Interviewer: This target, an anti-sigma factor antagonist from an Ignavibacteria bacterium, offers a binder an awkward surface. Two helices expose glycines, alanines and serines, so there is little to grip. Greasy residues sit nearby, and charged ones are scattered around them. How does a small two-helix protein hold on to that? Here are the sequences.
Target: MTENEQITERLVDETLIVALSGQFTGGEESEAFQTVLQRALVNGSKTVVVDLERVAYINSSFIGGLLAAHTSISRKGGAIVLCNVPEALQQILHVTRLDNVFDSYSSVDEALDAHNNDQ
Starting binder: MMSKKEILEKEIEALQEDFLKNVKSVKKEVAEDDSEEVYERAREKYAKLIERLLEKYELLKSVD

Folding the sequences together gives this model.
Amino acid sequence: MTENEQITERLVDETLIVALSGQFTGGEESEAFQTVLQRALVNGSKTVVVDLERVAYINSSFIGGLLAAHTSISRKGGAIVLCNVPEALQQILHVTRLDNVFDSYSSVDEALDAHNNDQ
Amino acid sequence: MMSKKEILEKEIEALQEDFLKNVKSVKKEVAEDDSEEVYERAREKYAKLIERLLEKYELLKSVD
């Protein structure tokens, strides 16, 4: 069960919290993450909080998938937001100008406060 | 005469603009068709464009 080692999911009201750890470089772990995102889209989750505190490395495949999911969920009135973004990923978001696309927070609790007030 | 750093900066700006144009185009495609095929093409297109941008950025970081 490789999902248990790199991807953890929990639901708080209508917000799905997805905690990632380790490396996401396009293998089975990246497809597992995409499956989680697609499930959230089908289930109509309003907000997906991606917790990046324990992420060690990501590549362009990861970011491309994240943006594609964001595009789809935003169309349905939802949001994908980030929290605990490591400095290296912050630089990547800045260079790609995706720091204007993704809201990011310093903790899961801050992300929940920002997005669960509209029940 | 533009320096090597200035040339790379202009190339990065051009890639950023191209990426933003593609983001707008993909958003229209996804809005019109939510099939898995369109979604996977969007993932691949974004990944390739981001990779090109990040490769150029790494070159810029190596210039003094």
């Amino acid at each position: 069960m490789t999902e248990n080692e790199q991807i953890t999911e929990r639901l708080v009201d209508e917000t799905l919290i997805v905690a990632l750890s380790g490396q996401f470089t396009g293998g089975e772990e990246s497809e597992a993450f995409q499956t989680v995102l697609q499930r959230a889209l089908v289930n109509g989750s309003k907000t997906v909080v991606v917790d990046l505190e324990r992420v060690a490395y990501i590549n362009s495949s990861f970011i491309g998938g994240l943006l594609a999911a964001h595009t789809s969920i935003s169309r349905k009135g939802g949001a994908i937001v980030l929290c605990n973004v490591p400095e290296a990923l912050q630089q990547i978001l800045h260079v790609t100008r995706l720091d204007n696309v993704f809201d990011s927070y310093s903790s899961v609790d801050e992300a929940l406060d920002a997005h669960n007030n509209d029940q | 005469m533009m320096s090597k750093k200035e040339i790379l900066e202009k190339e990065i700006e051009a890639l950023q603009e191209d990426f933003l144009k593609n983001v707008k185009s993909v958003k229209k495609e996804v809005a019109e068709d939510d099939s898995e095929e369109v979604y996977e093409r969007a993932r691949e297109k974004y990944a390739k464009l981001i990779e090109r941008l990040l490769e150029k950025y790494e070159l810029l970081k190596s210039v003094d």

Designer: It splits the work. On the binder's helix 1, Q16 hydrogen-bonds to the target's R97 and to the backbone of its V95, while F19 rests on target L67 and L98. On helix 2, Y39, R43 and Y46 cover the stretch of target from Q34 to T71, and R43 forms a salt bridge with target E31. Further along, I50, L53, L54 and Y57 meet target residues such as I63, I92, V95 and T96.

Interviewer: How firm is all this?

Designer: The structures and the binding outcomes are both computed, not measured, and any of them could be mistaken. Every substitution we discuss is in the binder. The starting design is the first reference, and a design replaces it only if it is predicted to bind better.

Interviewer: Start on helix 1, where L20 grazes target R97. Would L20->V hurt how this binder sticks to the target?

Designer: No, likely no real effect is the prediction, and the reference stays. V20 loses that slight touch on target R97. Leucine had little contact to give up, which probably explains the small change.

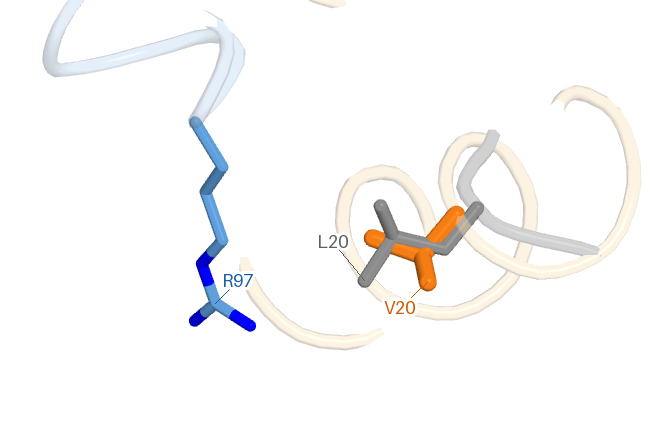
Close-up of L20->V beside target R97, with the old side chain in gray, the new one in orange and the target in blue. Dashes in these pictures mark polar contacts in a single prediction; the text goes by what most predictions agree on, which may be fewer bonds.

Interviewer: Next, two helix 2 substitutions together, A47->G + Y57->A. True or false: they make it a weaker binder.

Designer: False; its predicted binding barely shifts, so the reference is unchanged. The backbone of residue 47 still hydrogen-bonds to target S60, and glycine keeps that backbone. A57 still touches target V95, as tyrosine did.

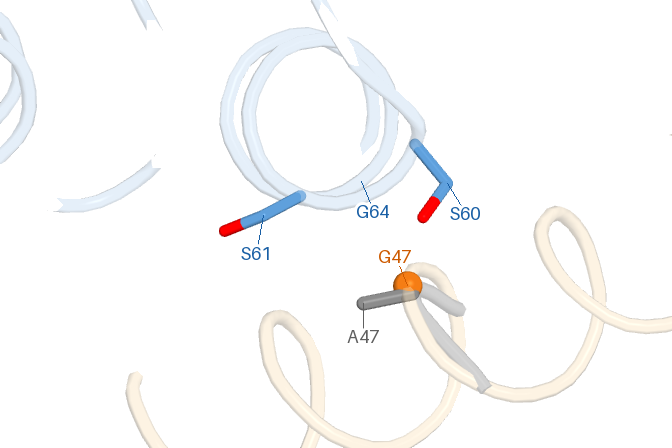
Close-up of A47->G near target S60, S61 and G64.

Interviewer: Take position 57 alone, with Y57->I. Where does that design land relative to the reference?

Designer: Far below it, by prediction, and it is not carried forward. The contacts don't account for such a large drop. I57 still meets target V95, and the only recorded loss is elsewhere, where the binder's I50 no longer touches target T96.

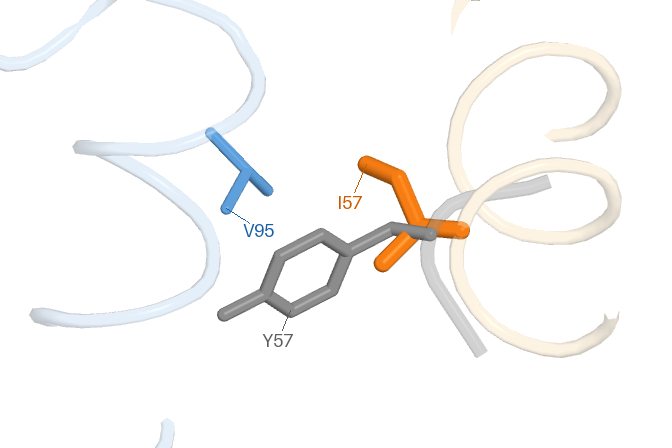
Close-up of Y57->I beside target V95.

Interviewer: Y46 lies mid-helix, against target G64, L67 and A68, with a hydrogen bond to target T71. Is the Y46->K version a better binder than the reference?

Designer: No, it's predicted to be a much poorer one, and the reference stands. The model cannot place the lysine reliably, so its new contacts are unknown. A likely reason is that a flexible charged chain is a poor substitute for an aromatic ring against glycine, leucine and alanine.

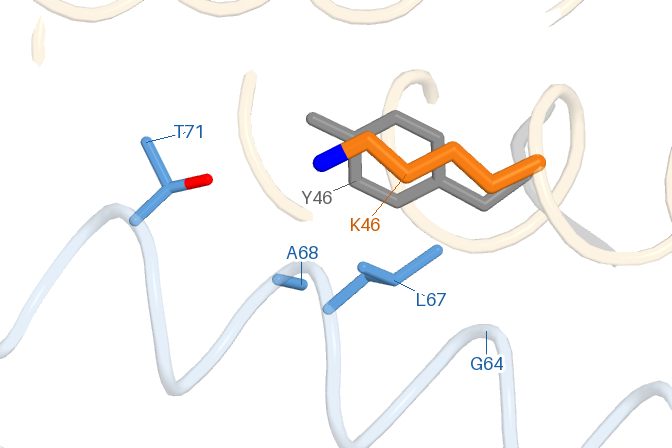
Close-up of Y46->K with target G64, L67, A68 and T71.

Interviewer: One turn earlier, R43 pairs with target E31 and lies along target Q34, G65 and A68. Would R43->Q hurt binding?

Designer: Yes, it's predicted to hurt, plainly though not drastically, so the reference is kept. Q43 touches only target G64 and G65. Glutamine is neutral and cannot form the salt bridge with target E31, which probably contributes to the loss.

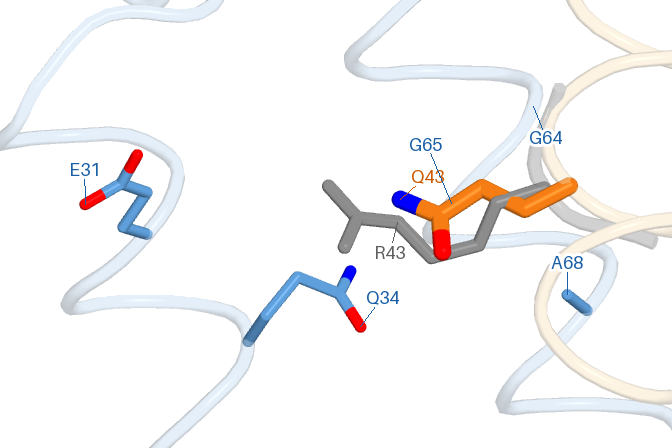
Close-up of R43->Q with target E31, Q34, G64, G65 and A68.

Interviewer: Back to 57, with Y57->M. True or false: it makes the binder weaker.

Designer: True, it becomes plainly weaker in the prediction, and it is set aside. Again the contacts offer no explanation. M57 still reaches target V95, and the binder's Y39 even gains a contact with target S72.

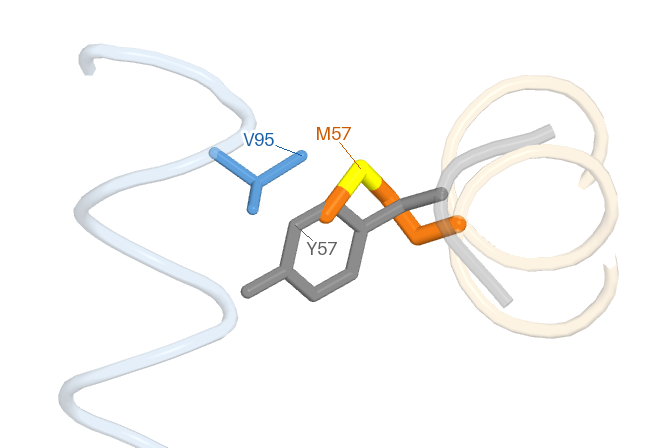
Close-up of Y57->M beside target V95.

Interviewer: Now E51->Q + Y57->G, where E51 only skims target S60. Where does this design land?

Designer: Well below the reference, by prediction, so nothing carries over. Q51 gains a hydrogen bond to target S60 and sits against it. G57, lacking a side chain, has no lasting contact with the target. That loss may matter, but this design alone cannot divide the blame.

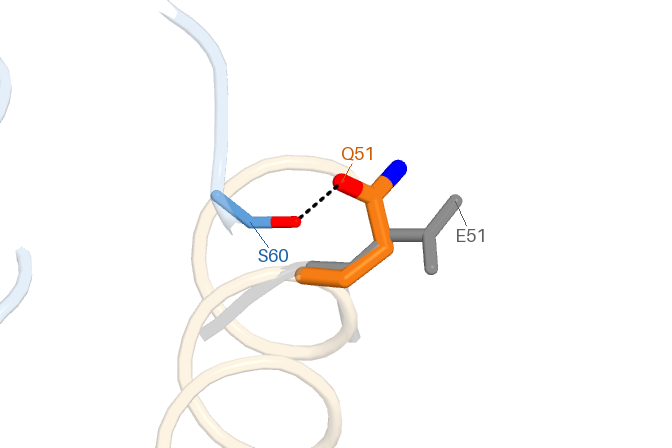
Close-up of E51->Q beside target S60.

Interviewer: Consider R43->M + I50->R. I50 sits against target S60, I63 and T96. Is this version the better binder?

Designer: No, it's predicted to be a far poorer one, and the reference remains. Neither new side chain can be placed with confidence. Methionine cannot make the salt bridge to target E31, and arginine brings charge to a spot where isoleucine met target I63. Both could hurt, and the pair doesn't separate them.

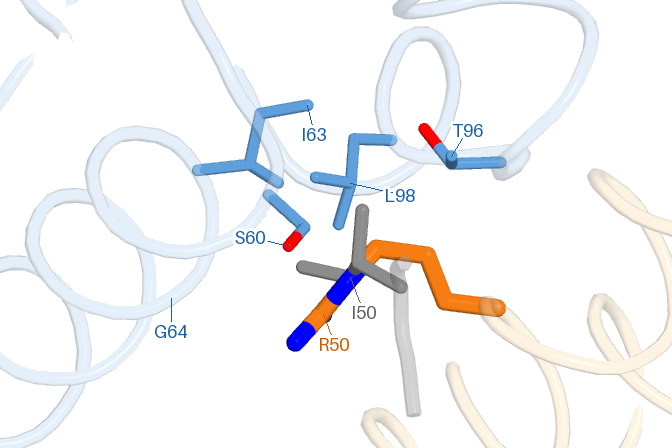
Close-up of I50->R with target S60, I63, G64, T96 and L98.

Interviewer: Would Y46->S hurt how this binder sticks to the target?

Designer: Yes, it's predicted to hurt badly, and the reference holds. S46 merely brushes target G64 and L67, and the contacts with target A68 and T71 are gone. Serine is probably too small to cover what the tyrosine ring covered. R43 and A47 of the binder each pick up a contact nearby, with target G64 and S60, without rescuing the design.

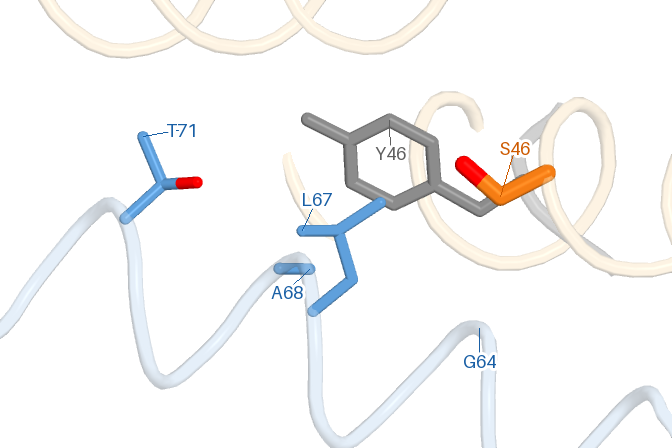
Close-up of Y46->S with target G64, L67, A68 and T71.

Interviewer: The same serine with a second substitution, R43->T + Y46->S. True or false: this is a weaker binder than the reference.

Designer: True, it becomes far weaker, as predicted, and is dropped. T43 rests on target G64 and G65 but loses the salt bridge with target E31. Since Y46->S alone already gives a large predicted loss, what threonine adds is unclear. Several new helix 1 contacts, such as V23 with target L67, don't make up for it.

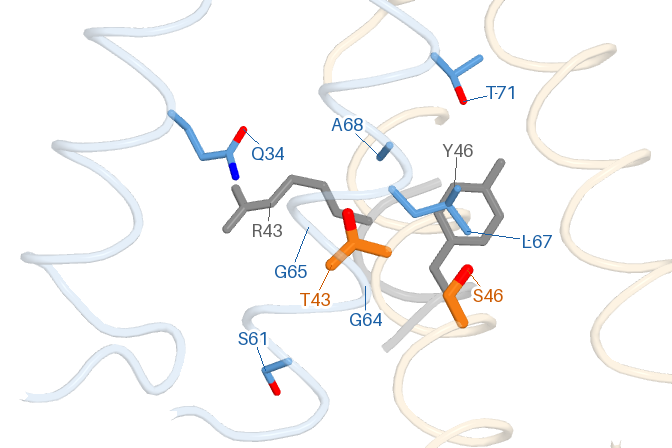
Close-up of R43->T + Y46->S with target Q34, S61, G64, G65, L67, A68 and T71.

Interviewer: Further along helix 2, L53 lies against target V95 and T96. Where does L53->I land?

Designer: Above the reference, by a plain predicted margin, so it becomes the new reference. I53 touches the same two target residues. Nearby, the binder's L54 gains target T96 while I50 loses it. That exchange doesn't clearly explain the gain.

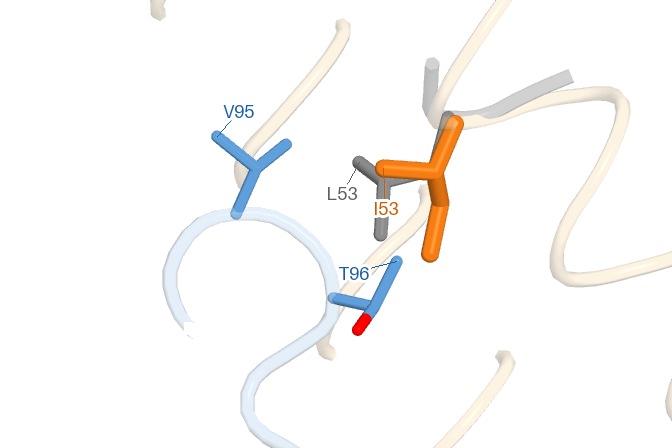
Close-up of L53->I with target V95 and T96.

Interviewer: On that new reference, take Y39->R + Y46->F. Y39 hydrogen-bonds to target Q34 and covers target Q38, A68, A69 and S72. Is this the better binder?

Designer: No, they're predicted to be on par, and the L53->I design stays as reference. R39 shifts to a hydrogen bond with target Q38 and a contact with target L41. F46 keeps target G64, L67 and A68 but gives up the hydrogen bond to target T71. The binder's D34 gains one to target S72, so new contacts may be offsetting lost ones.

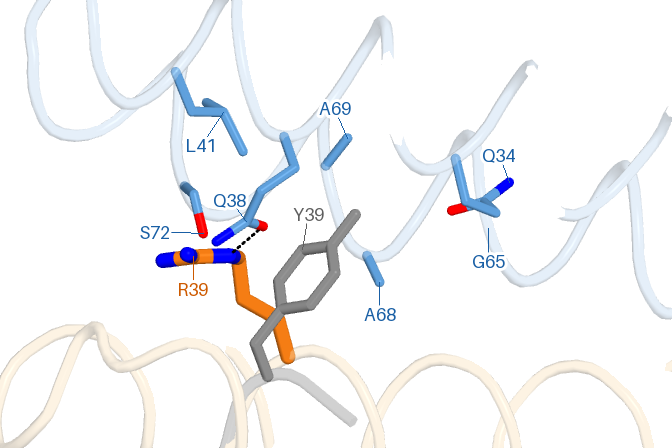
Close-up of Y39->R with target Q34, Q38, L41, G65, A68, A69 and S72.

Interviewer: Would I50->Y + E51->R hurt binding?

Designer: Yes, it's predicted to hurt severely, and the reference is unchanged. Neither new side chain has a dependable position. In the reference, I50 meets target S60 and I63, and tyrosine may be too bulky for that place. The arginine beside it could also contribute.

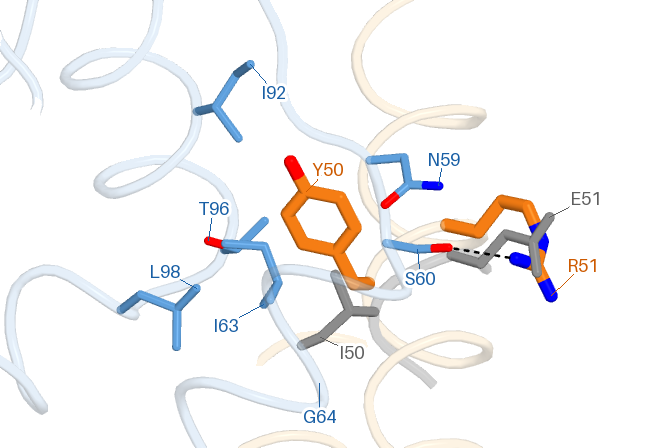
Close-up of I50->Y + E51->R with target N59, S60, I63, G64, I92, T96 and L98.

Interviewer: The same tyrosine with a helix 1 change, Q16->S + I50->Y. True or false: it makes the binder weaker.

Designer: True, it becomes much weaker in the prediction, and the reference stays. Both new residues are placed without confidence. Serine is shorter than glutamine and may not keep the hydrogen bonds to target R97 and the V95 backbone. Still, I50->Y is present in both of these failing pairs, so neither partner can be judged.

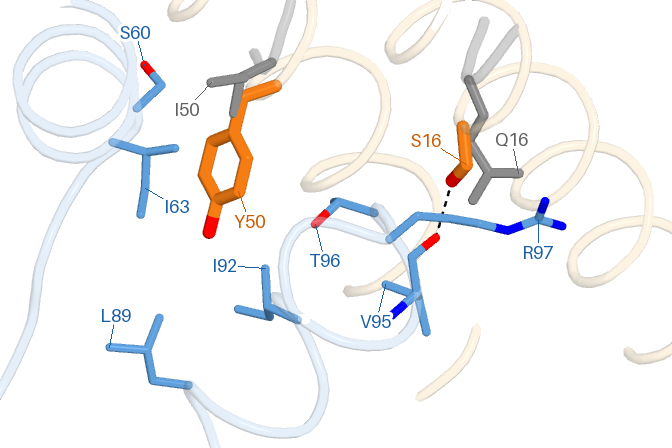
Close-up of I50->Y + Q16->S with target S60, I63, L89, I92, V95, T96 and R97.

Interviewer: F19 spans target L67 and L98. Where does F19->L land?

Designer: On par with the reference, by prediction, so it isn't adopted. L19 keeps target L98 and lets go of target L67, which the binder's V23 now touches. Leucine is smaller but still greasy, which may be enough here. A few helix 2 contacts are lost, apparently at little cost.

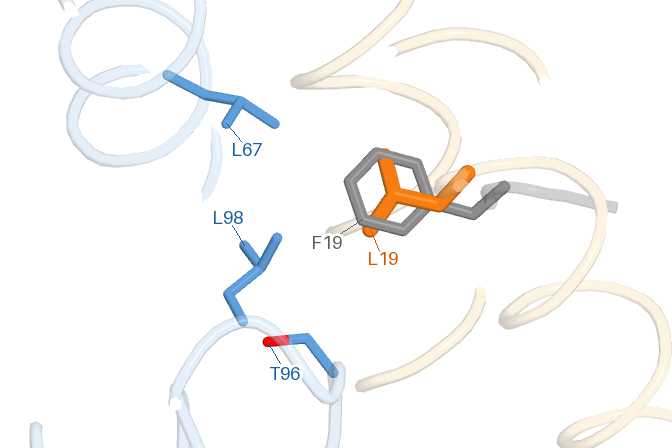
Close-up of F19->L with target L67, T96 and L98.

Interviewer: Now Y46->F by itself. Is it a better binder than the reference?

Designer: No, they're expected to be on par, and the reference is kept. F46 still covers target G64, L67 and A68, and only the hydrogen bond to target T71 goes. The aromatic ring probably matters more here than the hydroxyl.

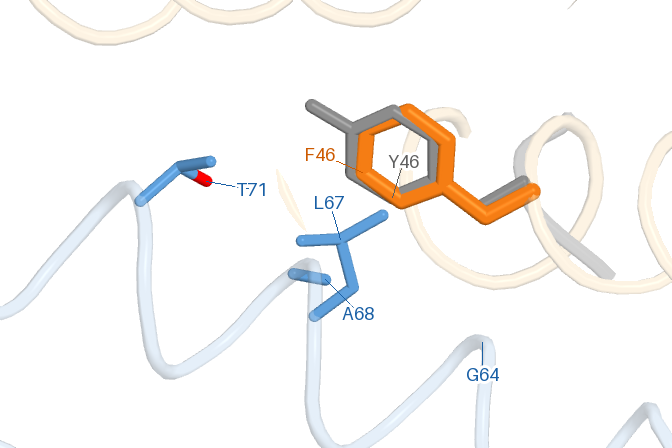
Close-up of Y46->F with target G64, L67, A68 and T71.

Interviewer: Return to helix 1 with L20->E + V23->R. In the reference L20 lies against target R97, and V23 just grazes target L67. Would this hurt?

Designer: No, it should help, plainly, according to the prediction, and this pair joins L53->I in the new reference. R23 now rests on target L67 and L98, perhaps because arginine is longer than valine. E20 has only a faint contact with target R97. The two were changed together, so the gain belongs to the pair.

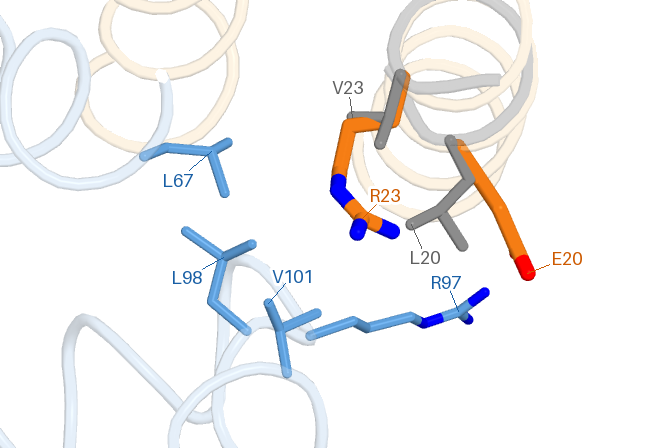
Close-up of V23->R + L20->E with target L67, R97, L98 and V101.

Interviewer: On that reference, E17->R + A47->G. True or false: a weaker binder?

Designer: False; its predicted binding barely shifts, and the reference stays. E17 had only a faint touch on target R97, and R17 has no lasting one. G47 still skims target S60 and G64. With so little contact at stake, a small effect is unsurprising.

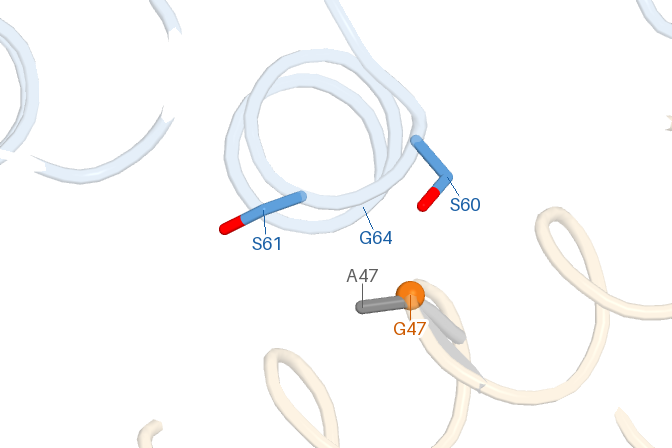
Close-up of A47->G with target S60, S61 and G64.

Interviewer: And E51->S, beside target S60?

Designer: It lands on par with the reference, by prediction, and isn't carried forward. S51 skims target S60 just as glutamate did, so the contact hardly changes.

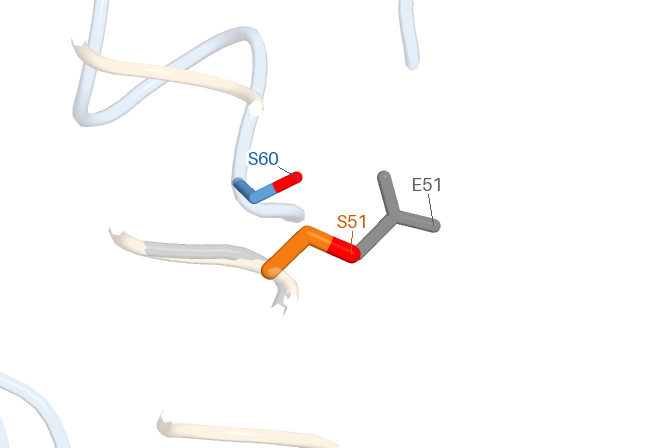
Close-up of E51->S beside target S60.

Interviewer: Which design stands at the end?

Designer: The one carrying L20->E, V23->R and L53->I, predicted to bind plainly better than the starting design.
Final binder: MMSKKEILEKEIEALQEDFEKNRKSVKKEVAEDDSEEVYERAREKYAKLIERILEKYELLKSVD

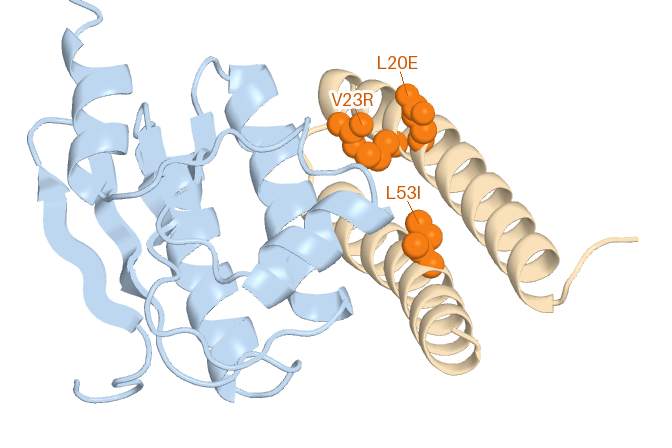
The whole final complex, with the target in pale blue, the binder in pale orange and the side chains that differ from the start as orange spheres.

Interviewer: So what does this target want from a binder?

Designer: The predictions favor an aromatic ring at 46, lying over target G64, L67 and A68. Phenylalanine serves about as well as tyrosine, while lysine and serine cost a great deal. They favor arginine at 43, facing target E31: glutamine is worse, and the designs with methionine or threonine there also fail, though each carries another harmful or suspect change.

At 50, keep isoleucine against target S60 and I63. Every design with arginine or tyrosine there is predicted far worse, though always with a partner substitution. At 53, isoleucine is favored over leucine, for reasons the contacts don't show.

Position 57, near target V95, is best left as tyrosine. Isoleucine and methionine are predicted to hurt, yet alanine passes when paired with A47->G, so no simple rule about size or greasiness fits.

On helix 1, a greasy residue suits 19, and glutamate at 20 with arginine at 23 is favored as a pair. Q16 has good contacts with target V95 and R97, but its own worth remains untested. Positions 47 and 51 look more forgiving: glycine at 47 passes in two pairs, and serine at 51 passes alone. What to avoid is trading the broad or charged contacts at the centre of helix 2 for small or mismatched side chains.